Client: The target is an acyl carrier protein from Cerasicoccus, and the binder is a nanobody.

Target: MQDKLRDLVIAQLKIDPSQYSDDLGAGDIPEWDSLAHMNLIMTIEREFRITFDVADAVDLETVGDFQDALKRYSAR

Starting nanobody: QVQLVESGGGSVQAGGSLRLSCAASGSIFDIFAMGWYRQAPGKQRELVAAILGDIYPLYADFVKGRFTISRDNAKNTVYLQMNSLKPEDTAVYYCKAKIIPPGGGRSLPPYWGQGTQVTVSS

Predicted structure:
Amino acid sequence: MQDKLRDLVIAQLKIDPSQYSDDLGAGDIPEWDSLAHMNLIMTIEREFRITFDVADAVDLETVGDFQDALKRYSAR
Amino acid sequence: QVQLVESGGGSVQAGGSLRLSCAASGSIFDIFAMGWYRQAPGKQRELVAAILGDIYPLYADFVKGRFTISRDNAKNTVYLQMNSLKPEDTAVYYCKAKIIPPGGGRSLPPYWGQGTQVTVSS
């Protein structure tokens, strides 16, 4: 789960693995702009076969937020 | 430094329509998300609709297809078209935006508008 998320984030944003951390979030780097964020959410929904609730989708900002949300949805 | 100004509120009868606008101004590099929340007297503020980036709309379940959110990126403005209004839609509607300032930032604190009153009479 966390390795899959990490690989998706690095590949989708096209960043160096050294830039990846749990604290990395939307707007922290130029690669993670508003368009990239929307595309990342849709990619995660597709690859993990989930649909984020509205409240989660609006509040997801950091890698850590995505990790926590994915734990909740995988327990469903 | 960033201001959100709502407009378009008012009074209508049940079944009527209103269109809310929220314009963001100030030092803006990118708009991560914009959306609408509402708060009725004695209730907590609740999400109505949001748009991620410029094309991905999200709606609360109670909207049930009655409201449409849209965004004009050239004007940094989000709209909420509200149709088939009901008395329970009466509330102050607040615009919220998560905006990236010039030079970037580690966190995206939300910006809130002043609110615009929507009153739906039966």
């Amino acid at each position: 789960m966390q390795d899959k998320l990490r690989d998706l984030v690095i590949a989708q944003l096209k960043i160096d693995p050294s830039q990846y951390s749990d604290d990395l979030g939307a707007g922290d780097i130029p690669e993670w702009d508003s368009l990239a964020h929307m595309n990342l959410i849709m990619t995660i929904e597709r690859e993990f076969r989930i649909t984020f609730d509205v409240a989660d989708a609006v509040d997801l900002e950091t890698v850590g937020d995505f990790q926590d949300a994915l734990k909740r949805y995988s327990a469903r | 430094q960033v201001q959100l100004v709502e407009s378009g509120g008012g009074s209508v009868q049940a079944g009527g329509s209103l269109r809310l606008s929220c314009a963001a101004s100030g030092s803006i590099f990118d708009i991560f998300a914009m959306g609408w929340y509402r708060q009725a007297p004695g209730k907590q503020r609740e999400l109505v609709a949001a748009i991620l980036g410029d094309i991905y709309p999200l709606y609360a379940d109670f909207v049930k297809g009655r409201f449409t959110i849209s965004r004009d990126n050239a004007k940094n403005t989000v709209y909420l078209q509200m149709n088939s209004l009901k008395p329970e839609d009466t509330a102050v509607y607040y615009c919220k935006a998560k905006i990236i300032p010039p030079g970037g930032g580690r966190s995206l604190p939300p910006y809130w508008g002043q609110g615009t009153q929507v009153t739906v009479s039966s």

Where is the site?

Consultant: It spans the target's helices and loops, with hydrophobic Met38, Val54 and Val58, polar Ser34 and acidic Glu61. Numbering is sequential along each chain, not by an antibody scheme. Every structure and outcome here is a computed prediction about the interface, not a measurement.

Client: The first trial is I31V, in CDR1. How does it compare with the parent sequence, our running best?

Consultant: It ranks about the same, so the parent stays. Isoleucine and the smaller valine both only graze the target's Ser34.

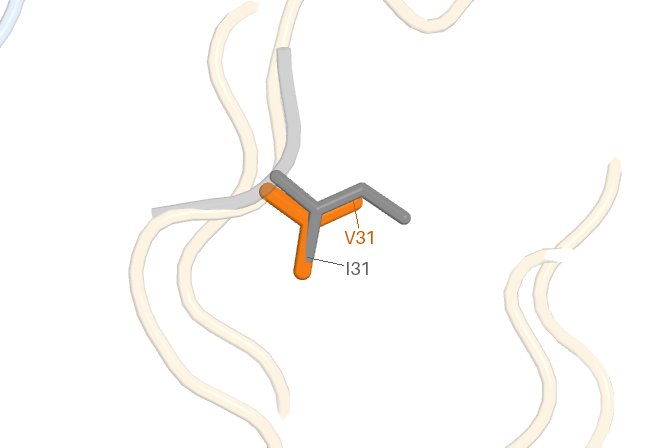
The I31V swap, with no target residue near enough to draw; close-ups show old side chains gray, new ones orange and target residues blue. These views use one predicted model apiece and draw its polar contacts as dashes; some don't hold up in repeat predictions, and the text doesn't count them.

Client: What about L58V in CDR2 with G105R in CDR3?

Consultant: The ranking hardly moves, and neither is kept. Valine preserves leucine's hydrophobic contact with the target's Val54, while arginine, like glycine, merely brushes its Gly27 and Asp28.

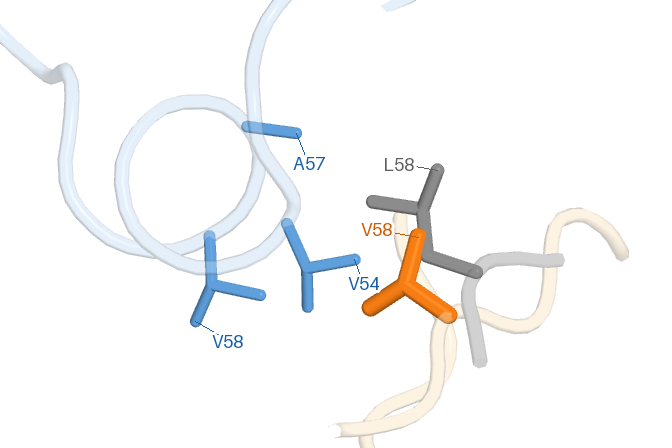
L58V beside the target's Val54, Ala57 and Val58.

Client: And R106K, in CDR3?

Consultant: Another tie, so arginine stays. It skims the target's Asp23 and Asp28, whereas lysine hydrogen-bonds to the Asp23 backbone and forms a salt bridge with Asp28. The binder's Phe32 loses the target's His37, which may offset that gain.

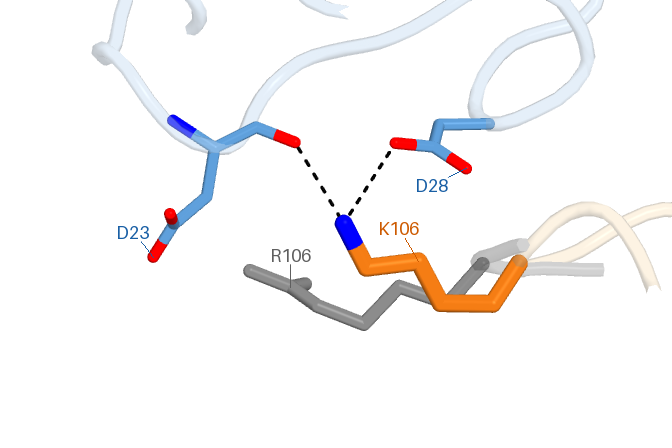
R106K with the target's Asp23 and Asp28.

Client: Next is G53D in CDR2 with G104P in CDR3.

Consultant: They rank level with the parent and are dropped. Both positions remain marginal, but the pose shifts. The binder's Tyr37 gains a hydrogen bond to the target's Asp59, while its Asp30 loses hydrogen bonds to the target's Ser34. Contact with the target's Met38 passes from the binder's Ile55 to Leu52.

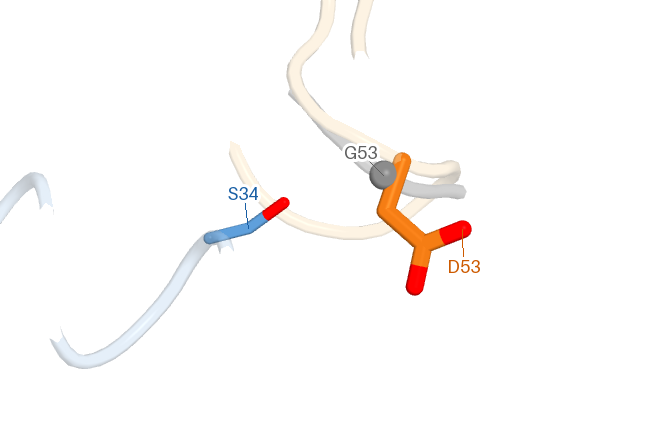
G53D near the target's Ser34, with the old binder overlaid on the new pose.

Client: What does R106T do?

Consultant: It makes no real difference, and the parent stands. Threonine lies against the target's Asp28 and hydrogen-bonds to it through its own backbone, so a positive charge seems dispensable here.

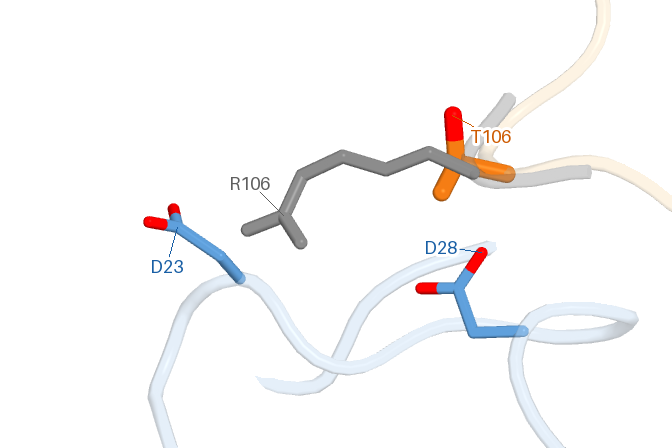
R106T with the target's Asp23 and Asp28.

Client: How about L52I, in CDR2?

Consultant: That ranks better and becomes the parent. Leucine touches the target's Ala57 and Val58; isoleucine, branching nearer the backbone, meets Ser34 and Met38 instead. The binder's Leu58 picks up the target's Val58, and its Tyr37 bonds to the target's Asp59. Its Asp30 loses the Ser34 hydrogen bonds, and its Ile55 leaves Met38. The new shape probably suits this hydrophobic patch.

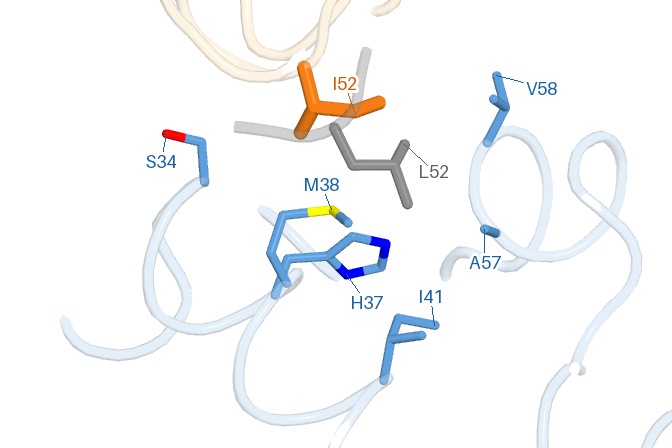
L52I among the target's Ser34, Met38, Ala57 and Val58.

Client: Now F32L, I55T and G105P, one in each CDR.

Consultant: Together they rank better, and all carry forward. Leu32 keeps phenylalanine's contacts with the target's Ala26, Ser34 and His37, shedding Gly27 and Asp33. Thr55 grazes the target's Met38, where isoleucine had no steady contact, and Pro105 stays peripheral. The binder's Asp30 regains its Ser34 hydrogen bonds, though close to the target's like-charged Asp33, while its Tyr37 loses the bond to Asp59. No single swap can take the credit.

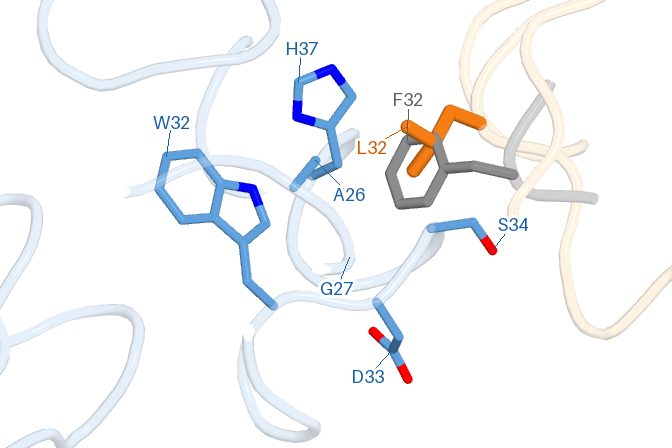
F32L beside the target's Ala26, Gly27, Asp33, Ser34 and His37.

Client: What happens with I52N?

Consultant: It ranks far worse, with no reliable binding arrangement predicted, and is discarded. In this parent, Ile52 nestles against the target's Met38 and Val58, which would probably leave asparagine's polar amide without partners.

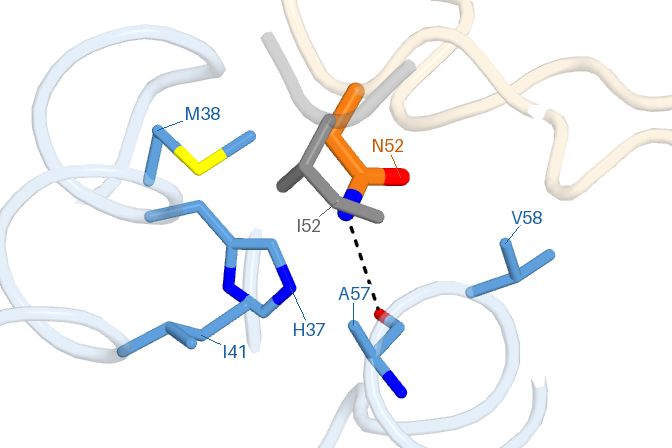
I52N with the target's Met38, Ile41 and Val58.

Client: And L32R with R106N?

Consultant: The pair ranks far worse and is rejected; the prediction cannot place the binder confidently. The parent's Leu32 fits against the target's Ala26, Ser34 and His37, and its Arg106 now engages the target's Asp23 backbone and Asp28. Since position 106 tolerated other residues earlier, I suspect the long, charged Arg32, though it is not isolated.

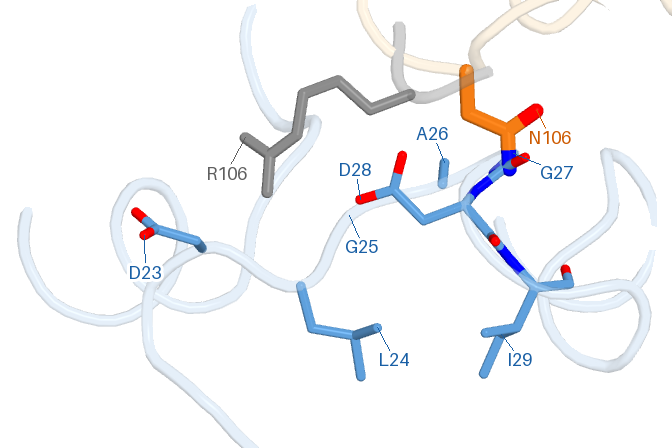
R106N near the target's Asp23 and Asp28, with the variant overlaid on the parent's pose.

Client: What about Y56H, in CDR2?

Consultant: It ranks worse, so tyrosine stays. Tyr56 lies along the target's Met38 and Met42 and hydrogen-bonds to Glu45. Histidine, apparently too short, retains only Met38. The binder's Leu47 also loses the target's Ala55.

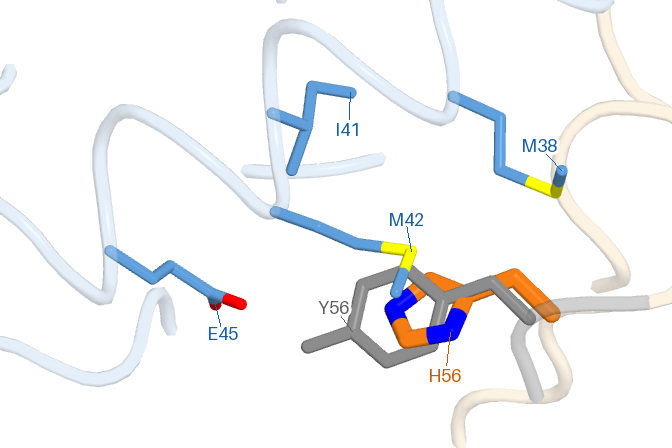
Y56H with the target's Met38, Met42 and Glu45.

Client: How does P101L fare, in CDR3?

Consultant: It ranks better and is adopted, although neither residue steadily touches the target. The binder's neighboring Ile100 gains the target's Asp33, while its Lys98 loses a salt bridge to the target's Asp59. Removing proline may let the loop settle differently.

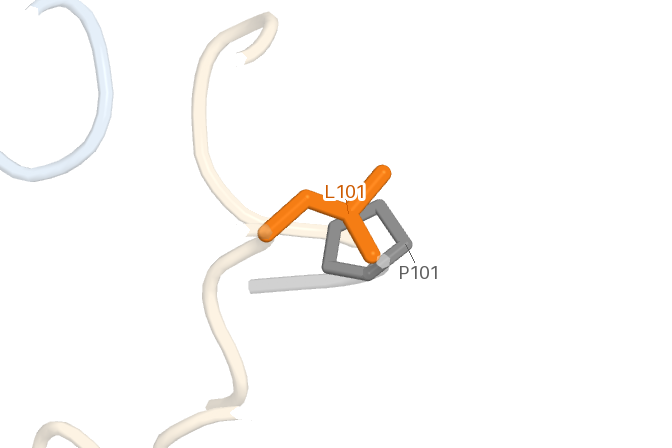
P101L, with no target residue near enough to draw.

Client: And I52Y?

Consultant: Far worse in rank, with no dependable pose, so isoleucine remains. It sits among the target's Met38, Ala57 and Val58, where tyrosine's ring is probably too bulky.

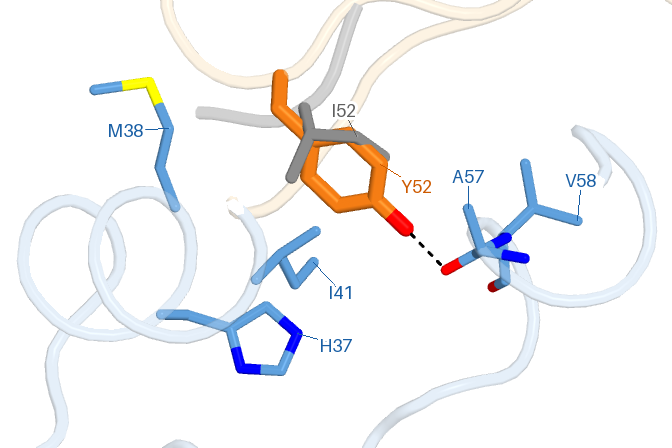
I52Y among the target's Met38, Ala57 and Val58.

Client: Next, I31L with G53L.

Consultant: This variant ranks far worse and is dropped. Position 31 still skims the target's Ser34, while Leu53 presses against Ser34, Leu35 and Met38, far more than glycine does. The binder's Lys96 and Lys98 gain bonds to the target's Asp59, but its Leu32, Ile52 and Tyr56 lose the target's Ala26, Val58 and Met42, respectively. The added bulk may wedge the surfaces apart, though neither swap is isolated.

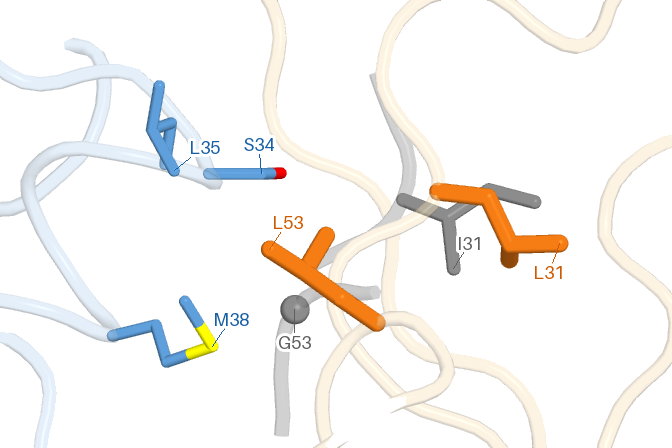
G53L and I31L with the target's Ser34, Leu35 and Met38.

Client: What of G104N?

Consultant: The design ranks worse, and glycine stays. Either residue just brushes the target's Gly27. The binder's Lys96 gains a salt bridge to the target's Asp59, but its Ile100 loses the target's Asp33, suggesting a change in loop shape.

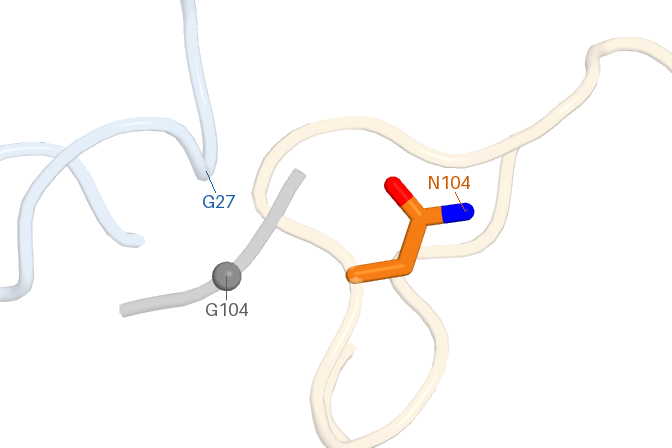
G104N near the target's Gly27.

Client: And L32R with R106Q?

Consultant: It ranks far worse, without a trustworthy pose, and is discarded. The swaps remove Leu32, which touches the target's Ala26, Ser34 and His37, and Arg106, which bonds to its Asp23 backbone. Both failed pairs share Arg32, strengthening my suspicion without proving it.

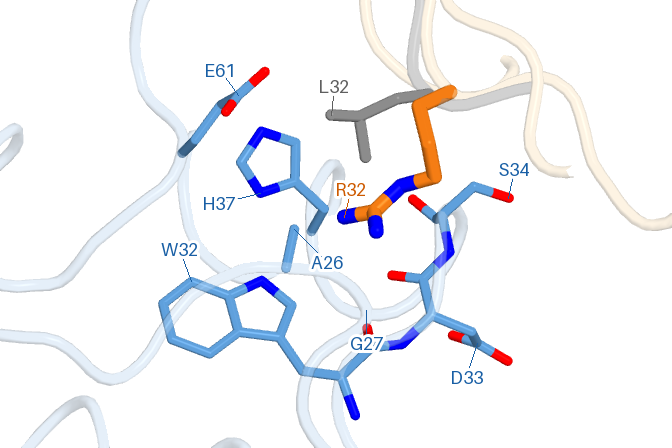
L32R near the target's Ala26, Ser34 and His37, with the variant overlaid on the parent's pose.

Client: What does P105T do?

Consultant: It ranks worse, so proline is retained. Both residues make only glancing contact around the target's Gly27. The binder's Leu108 gains the target's Glu61, but its Ile100 again loses Asp33. Proline's rigidity may help this version of the loop.

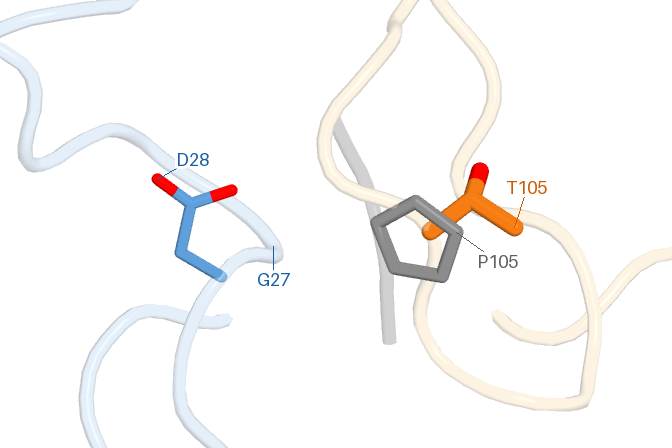
P105T near the target's Gly27 and Asp28.

Client: How about G103A with P105E?

Consultant: They rank worse and are not kept. Position 103 stays clear of the target, and Glu105 loses proline's light touch on the target's Gly27. The binder's Lys96 and Lys98 gain salt bridges to the target's Asp59, while its Ile100 and Arg106 lose the target's Asp33 and Asp23, respectively. Altered loop shape or extra negative charge near an acidic surface could be responsible.

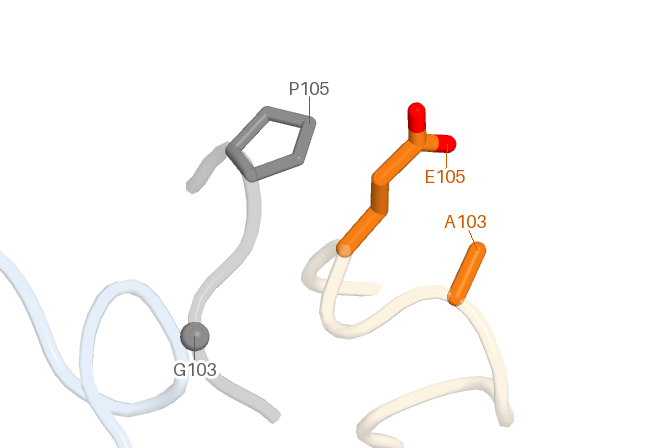
G103A and P105E, with the old binder overlaid on the new pose and no target residue near enough to draw.

Client: Now A33I in CDR1 with P57A in CDR2.

Consultant: The pair ranks better and becomes the parent. Ile33 reaches the target's Val58, which alanine does not; position 57 has no steady contact either way. The binder's Ile52 trades the target's Val58 for Ile41, and its Lys98 recovers the Asp59 salt bridge. Fuller hydrophobic packing is plausible, but the swaps cannot be separated. The binder's Ile100 loses Asp33 here too, so that contact seems inessential.

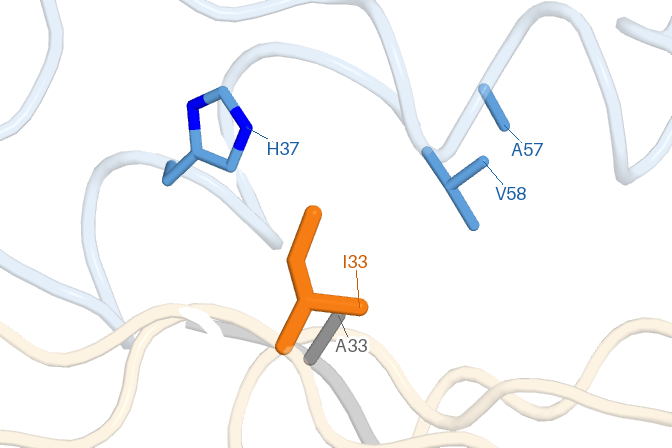
A33I beside the target's His37, Ala57 and Val58.

Client: And P109Q, in CDR3?

Consultant: It ranks better and is kept. Neither residue steadily touches the target, so the contacts do not explain the gain.

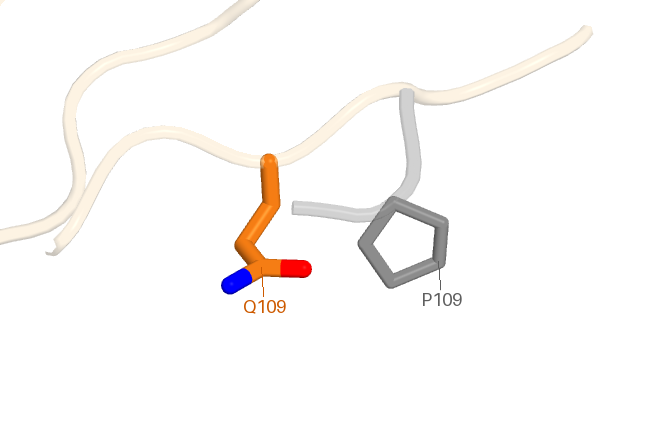
P109Q, with no target residue near enough to draw.

Client: Which design is best overall?

Consultant: The one carrying F32L, A33I, L52I, I55T, P57A, P101L, G105P and P109Q. It ranks far better than the start, with a confidently predicted interface.

Final nanobody: QVQLVESGGGSVQAGGSLRLSCAASGSIFDILIMGWYRQAPGKQRELVAAIIGDTYALYADFVKGRFTISRDNAKNTVYLQMNSLKPEDTAVYYCKAKIILPGGPRSLQPYWGQGTQVTVSS

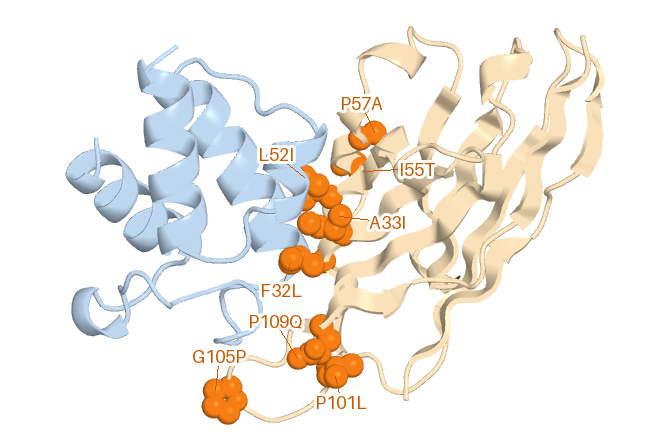
The final complex, target pale blue and binder pale orange, with side chains that differ from the start as orange spheres.

Client: So what does this target want?

Consultant: The predictions favor a hydrophobic center with polar edges. The binder's Ile52 fits the target's Met38, Ile41 and Ala57, while Ile33, Leu47 and Leu58 cover the target's Val54 and Val58 between them. Leu32 suits the target's Ala26, Ser34 and His37, and Tyr56 has the length to span its methionines and bond to Glu45. At the edges, the binder's Asp30 bonds to the target's Ser34, and its Lys98 pairs with the target's Asp59 and Glu61, although neither was varied.

In CDR3, the predictions favor Leu101, Gly104, Pro105 and Gln109, perhaps through loop shape. They disfavor asparagine or tyrosine at 52, histidine at 56 and, less certainly, arginine at 32 or leucine at 53. Extra salt bridges alone do not reliably improve the ranking.